Side-chain substitutions in a minibinder against an AbrB/MazE/SpoVT family protein

A phenylalanine on one strand of the target offers a hydrophobic surface amid the arginines, asparagines and glutamine of the binding site. The target is an AbrB/MazE/SpoVT family DNA-binding domain-containing protein from Bacteroidales, and its partner is a helical minibinder of 89 residues. All structures and binding outcomes described here are computed rather than measured.

Target sequence: MIKLLEHTRRPDITFCRNGRIYITARVARLLSLRPGDALNIAVSNGEYLLHAIHLHNAIGRHEAQCFPTKKGRGNNLSANSVRLCRALLNSVGVTADRASYMIGEAFVQDSVTYVPIITLHPL

Starting binder sequence: SEELLAIIRMFFFNSLSDDQFNRLAEKEEAVEALLERYAEDEEGAAAFYAQMGITLAEGLEAYRRSVEDGEPPEPDEAVQRALDRLLDQ

Predicted complex (target, then binder):
């Protein structure tokens, strides 16, 4: 009987040291990210938490505004922030050019949706 | 304006090749400051797009297509050469 040895997981989010952030449609849907909205990262109790800043509230500083990547790839987004990518990668101790992560369970606190990044098990 | 900046940033960052992105990482602050200056008013934004051989109206349409239709820009060789020149400043 032929069985799969293992299932290959696709990353939920990728941070590149050159500033590129690849955001899957799954993450975008959980955060209600739309083109022009910014992705941000909060830190709480040793966790890295994704959250959205919607366009009318965006300030354009350490924010990573999100836009579509390729036609026909569903609602995948990309964002660009060298400062955010290097802050994350340096904080988690990554020296490689990029790191990809799975996400944890979304939760709501103070009317903000947070999505944890599972940084201890990079892909 | 914040709106013009978002429009210009979308076009700029989503038109770069991988090699151009690697060059950007070494000069991000200078490039961001340059985009902010272009985004101050419509005359500046028009100057940004004119370097790429397109009108401000075409740049605004590219943003609308990206936001509303999910169609990111598809830069031609002329746009790519203009982006190289901007990154070489």

Each candidate is made from, and compared with, the incumbent, meaning the best design so far. Substitutions are always in the binder.

The first candidate, E71W, replaces a loop glutamate that has no persistent contact with the target. Introduced into this binder, it is a large setback for predicted binding. The variant cannot be placed reliably on the target, and the old contacts do not explain why.

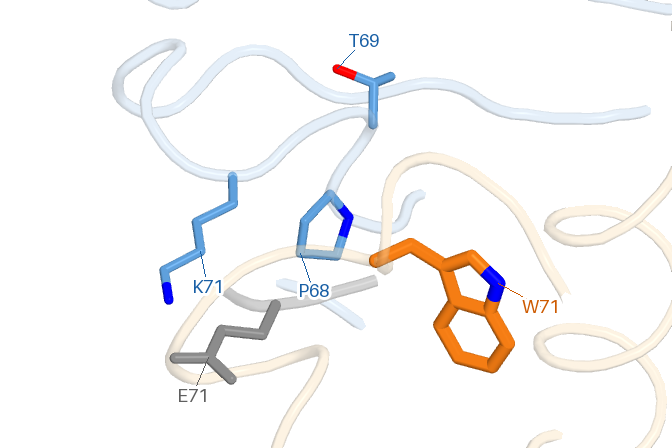
E71W overlaid on the incumbent's pose, with the old side chain gray, the new one orange and target Pro68, Thr69 and Lys71 blue. Each close-up shows one of several predicted models, with close polar atoms joined by dashes; the text counts only contacts that most of the models share.

E28Y alters a helix 3 glutamate that rests against target Val82 and hydrogen-bonds to its backbone. The modelled interface afterwards is plausibly much less stable. No dependable binding mode emerges, perhaps because the bulky ring cannot reproduce that bond.

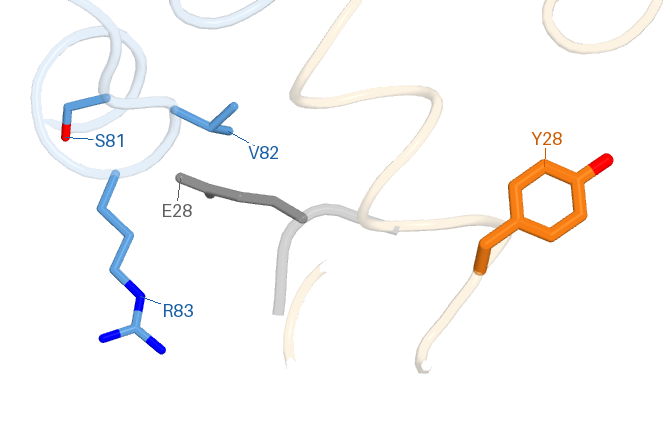
E28Y overlaid on the incumbent's pose, beside target Ser81, Val82 and Arg83.

In helix 5, V67Y replaces a valine lying against target Pro35. The computed call is worse. The binder's placement becomes uncertain, which suggests that a compact side chain fits this proline better.

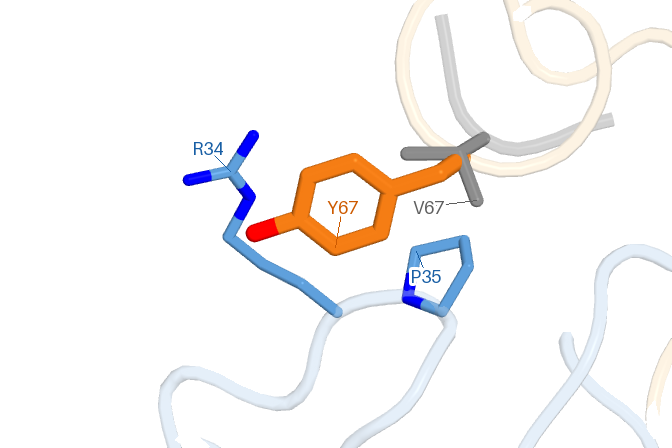
V67Y with target Arg34 and Pro35.

M10Y changes the helix 1 methionine that meets the target's phenylalanine, Phe67. It is a severe setback for predicted binding and yields no trustworthy pose. Aromatic rings can pair well, but a rigid tyrosine may not fit where flexible methionine does.

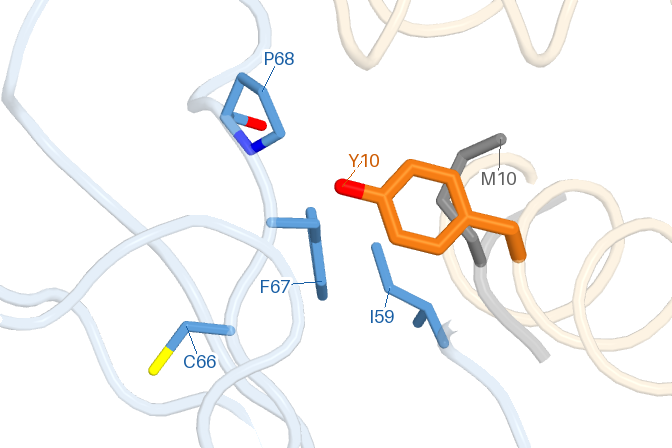
M10Y with target Ile59, Cys66, Phe67 and Pro68.

F21R replaces a helix 2 phenylalanine nestled against target Arg20 and Asn80. The predicted interface is about as stable as before. The arginine contacts target Asn18 and Arg20, while binder Glu2 gains contact with target Gly60. Repulsion between the neighboring arginines may offset any benefit, and the starting design remains the incumbent.

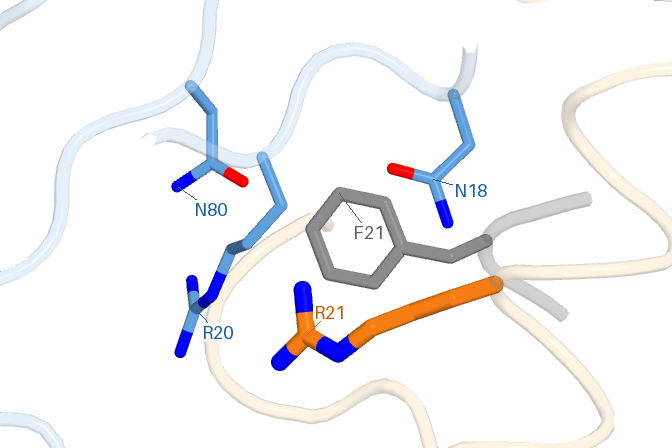
F21R with target Asn18, Arg20 and Asn80.

N14Y enlarges a helix 1 asparagine that only grazes target Phe67, Pro68 and Ser78. The computed call is far worse. No convincing complex forms in the model, possibly because the ring crowds this stretch of the target.

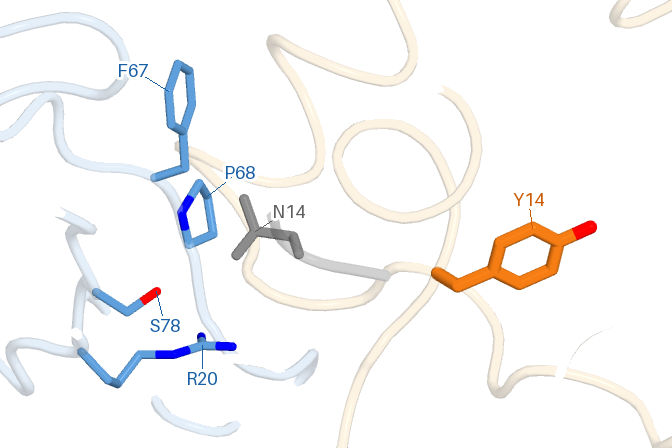
N14Y overlaid on the incumbent's pose, near target Arg20, Phe67, Pro68 and Ser78.

N14F puts phenylalanine at the same lightly engaged position. In this binder it is a major setback for predicted binding. The pose is again unresolved, pointing to the shared ring, more than tyrosine's hydroxyl, as the likely difficulty.

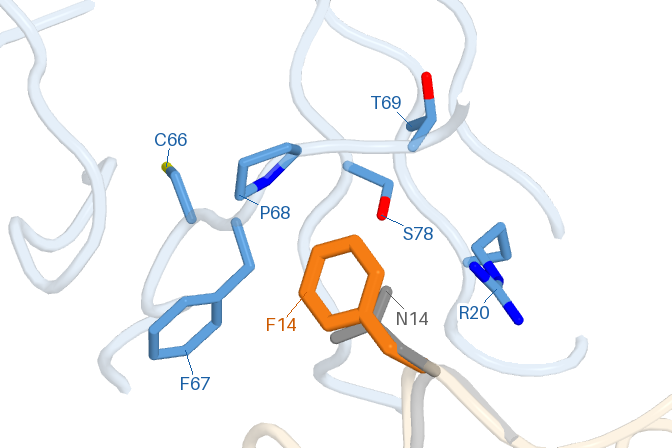
N14F overlaid on the incumbent's pose, near target Arg20, Phe67, Pro68 and Ser78.

The next candidate combines Y63L, at a helix 5 tyrosine without lasting target contact, with G70W, at a loop glycine that brushes target Pro68. The modelled interface is plausibly far less stable, and the binder finds no reliable position. Either its internal packing or its loop shape could be disturbed, but the two effects cannot be separated.

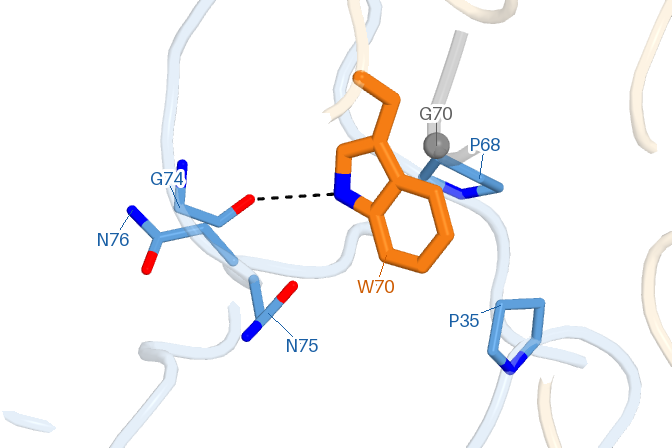
G70W with target Pro35, Pro68, Gly74, Asn75 and Asn76.

M10R introduces a charge in place of the methionine touching target Phe67. The prediction calls it far worse and offers no secure pose. Taken with M10Y, this suggests that the position needs a side chain both nonpolar and pliable.

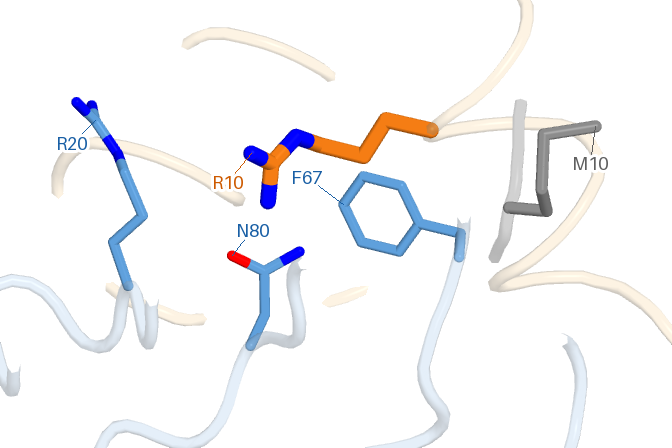
M10R with target Arg20, Phe67 and Asn80.

P72Q replaces a loop proline that lies along target Pro68, Thr69 and Lys70. The substitution is a large setback for predicted binding. The complex becomes ill defined, perhaps because proline supplies both a compact contact surface and a constrained backbone.

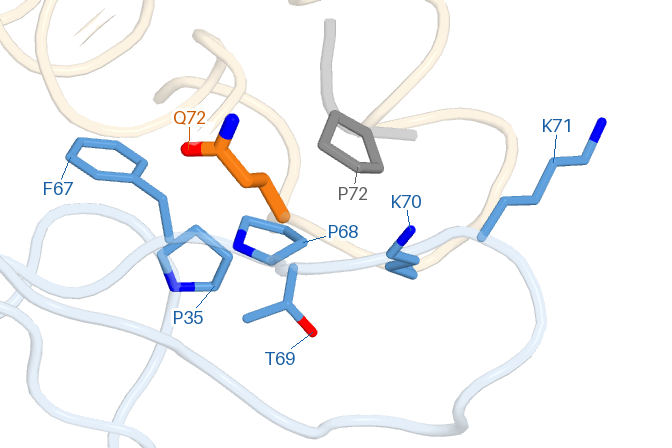
P72Q overlaid on the incumbent's pose, near target Phe67, Pro68, Thr69 and Lys70.

E2K reverses the charge of a helix 1 glutamate in marginal contact with target Ile59. The modelled interface is plausibly much more stable. The lysine lies against target Leu55 and hydrogen-bonds to its backbone. Its long chain and terminal amine probably help by reaching a carbonyl to which glutamate cannot donate a bond. This candidate becomes the incumbent.

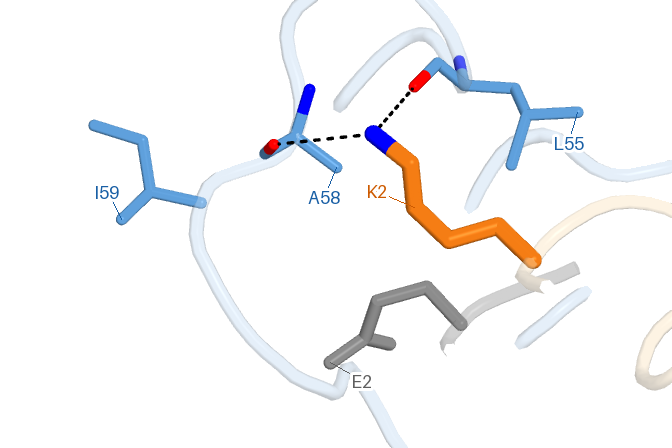
E2K with target Leu55, Ala58 and Ile59.

With E2K carried forward, Y63V shortens the helix 5 tyrosine, which now skims target Pro35 and Gly36. The computed call is far worse. Valine makes no sustained target contact, binder Glu36 loses target Arg61, and binder Ser66 loses target Pro68. The tyrosine may support the binding surface indirectly, which would also fit the candidate containing Y63L.

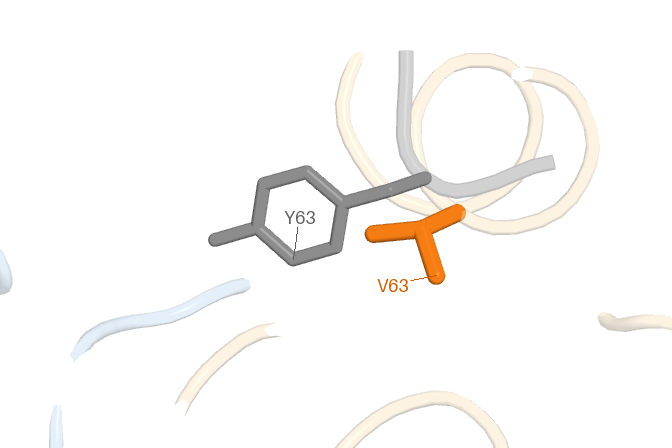
Y63V with the earlier binder overlaid on the new pose and no target residue near enough to draw.

R9G removes a helix 1 arginine that hydrogen-bonds to the backbone of target Glu63 and Asn80, and both touches and bonds to target Gln65. It is a severe setback for predicted binding, leaving no credible pose. Glycine gives up these side-chain bonds and may also loosen the helix.

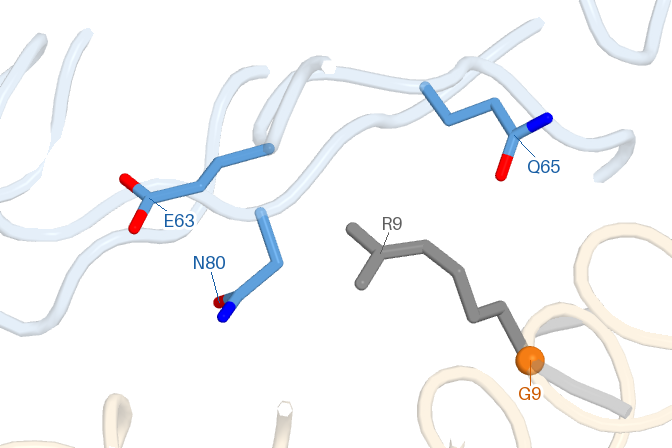
R9G overlaid on the incumbent's pose, beside target Glu63, Gln65 and Asn80.

Another candidate pairs S15F, at a helix 1 serine with no regular target partner, with F21R, at the phenylalanine against target Arg20. The predicted interface is plausibly much less stable. The new Phe15 stays unengaged, while binder Arg21 touches target Asn18 and the like-charged Arg20 and hydrogen-bonds to target Asn80. The binder shifts, so that its Ala25 trades target Asn18 for Val82, and its Phe13 and Ser66 lose target Phe67 and Pro68 respectively. The earlier neutrality of F21R casts suspicion on S15F, although that comparison predates E2K and S15F is not tested alone.

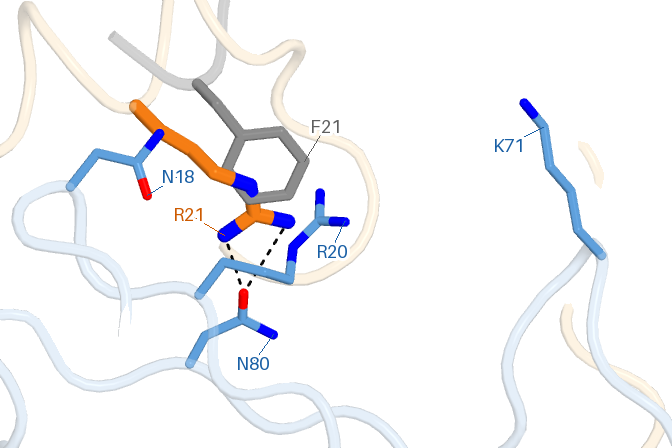
F21R with target Asn18, Arg20, Lys71 and Asn80.

F21T puts a small polar residue in place of the same phenylalanine beside target Arg20. The computed call is better. Threonine contacts target Asn18 and hydrogen-bonds to Arg20, so its neutral hydroxyl appears to suit this polar patch more than a ring or a positive charge does. Elsewhere, binder Arg9 gains contact and a backbone hydrogen bond with target Gly60, and binder Glu28 bonds to target His62. F21T joins E2K in the incumbent.

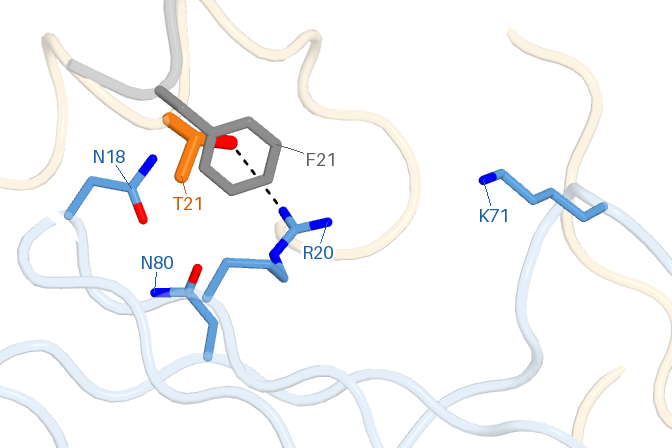
F21T with target Asn18, Arg20, Lys71 and Asn80.

E3T and R9H come together in helix 1, where Glu3 touches target Asn57 and Arg9 lies against target Gly60, bonding to its backbone and that of Glu63. The pair is a large setback for predicted binding. Thr3 has no consistent partner, and His9 only just reaches target Arg61. Binder Ala6 and Met10 lose their interactions with target Gln65, and binder Glu28 loses its bond to target His62. Histidine may be too short to replace arginine, in keeping with R9G, but E3T could contribute too.

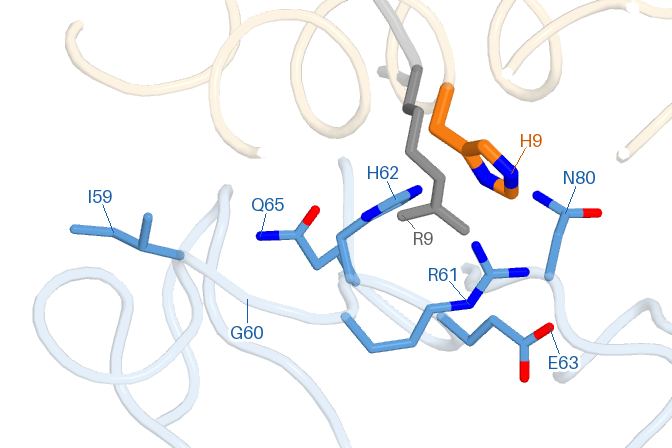
R9H with target Gly60, Arg61, His62, Glu63 and Gln65.

L16D makes a loop leucine acidic where it lightly touches target Arg20. The modelled interface is plausibly far less stable. Despite the prospect of a salt bridge, no well-defined complex results. So faint a contact does not explain the loss, though the leucine might support the binder's own fold.

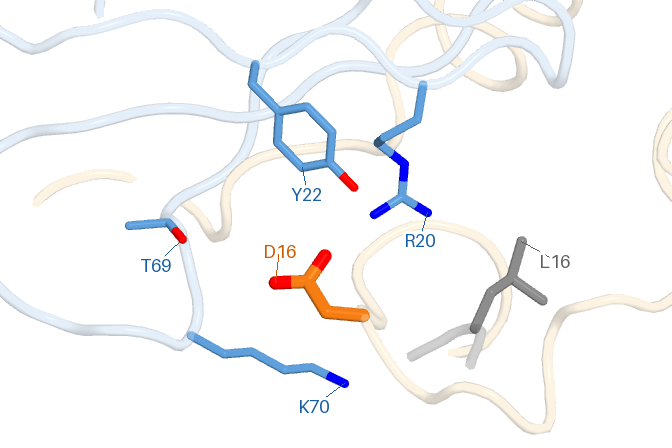
L16D overlaid on the incumbent's pose, near target Arg20, Tyr22, Thr69 and Lys70.

N14M is combined with L24Y. In the incumbent, binder Asn14 rests on target Phe67 and hydrogen-bonds to the backbone of Pro68, while Leu24 in helix 2 grazes target Asn80. The computed call is better. Met14 lies against target Phe67 and Pro68, and Tyr24 reaches target Val82. Binder Arg9 exchanges its backbone bond to target Glu63 for one to Arg61, and it and binder Leu5 no longer pack against target Gly60. Added hydrophobic contact is a likely explanation, with methionine flexing where aromatic rings could not, but neither substitution can be credited alone. Both are retained.

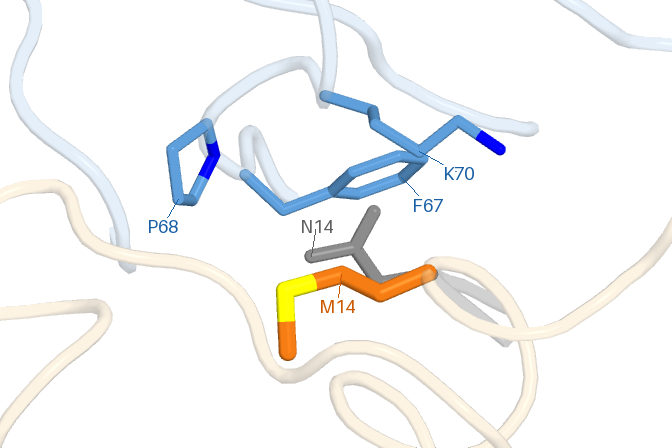
N14M with target Phe67, Pro68 and Lys70.

The best design overall therefore carries E2K, N14M, F21T and L24Y. Its predicted binding is far better than that of the starting design, and its interface is modelled with confidence.

Final binder sequence: SKELLAIIRMFFFMSLSDDQTNRYAEKEEAVEALLERYAEDEEGAAAFYAQMGITLAEGLEAYRRSVEDGEPPEPDEAVQRALDRLLDQ

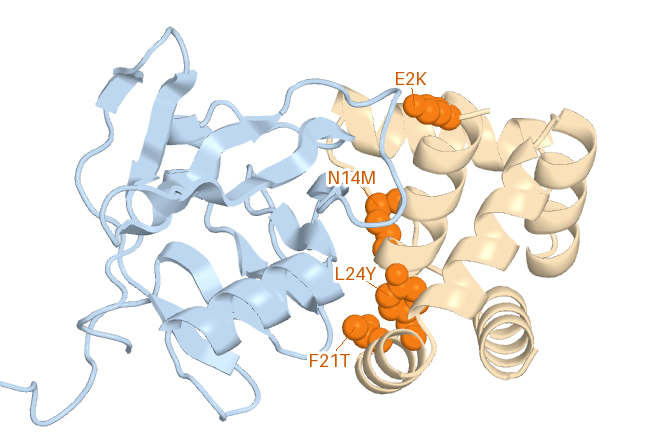
The whole final complex, with the target pale blue, the binder pale orange and the side chains that differ from the start shown as orange spheres.

Against this target, the predictions favor a closely fitted, largely nonpolar surface over Phe67 and Pro68. Binder Met10, Phe13 and Met14 provide it, with Ser66 and Pro72 alongside. Methionine is preferred to the aromatic rings tried at binder positions 10 and 14, although Met14 is assessed only together with Tyr24, which contacts target Val82.

Around that patch, the predictions favor polar side chains of suitable reach. Binder Arg9 bonds to the backbone of the target loop at Gly60 and Arg61, while binder Glu29 and Glu36 form salt bridges with Arg61 and binder Glu28 bonds to target His62. Facing target Asn18 and Arg20, the binder does best with the small, neutral Thr21 beside Asn22. Lysine is strongly preferred to glutamate at binder position 2, even though its contact with target Leu55 is not among those of the final model.

The predictions disfavor shortening binder Arg9, putting arginine at position 10, and placing tyrosine at position 28 or 67 or glutamine at position 72. They also argue for keeping binder Leu16, Tyr63 and Glu71, since a residue with little direct contact can still be costly to replace.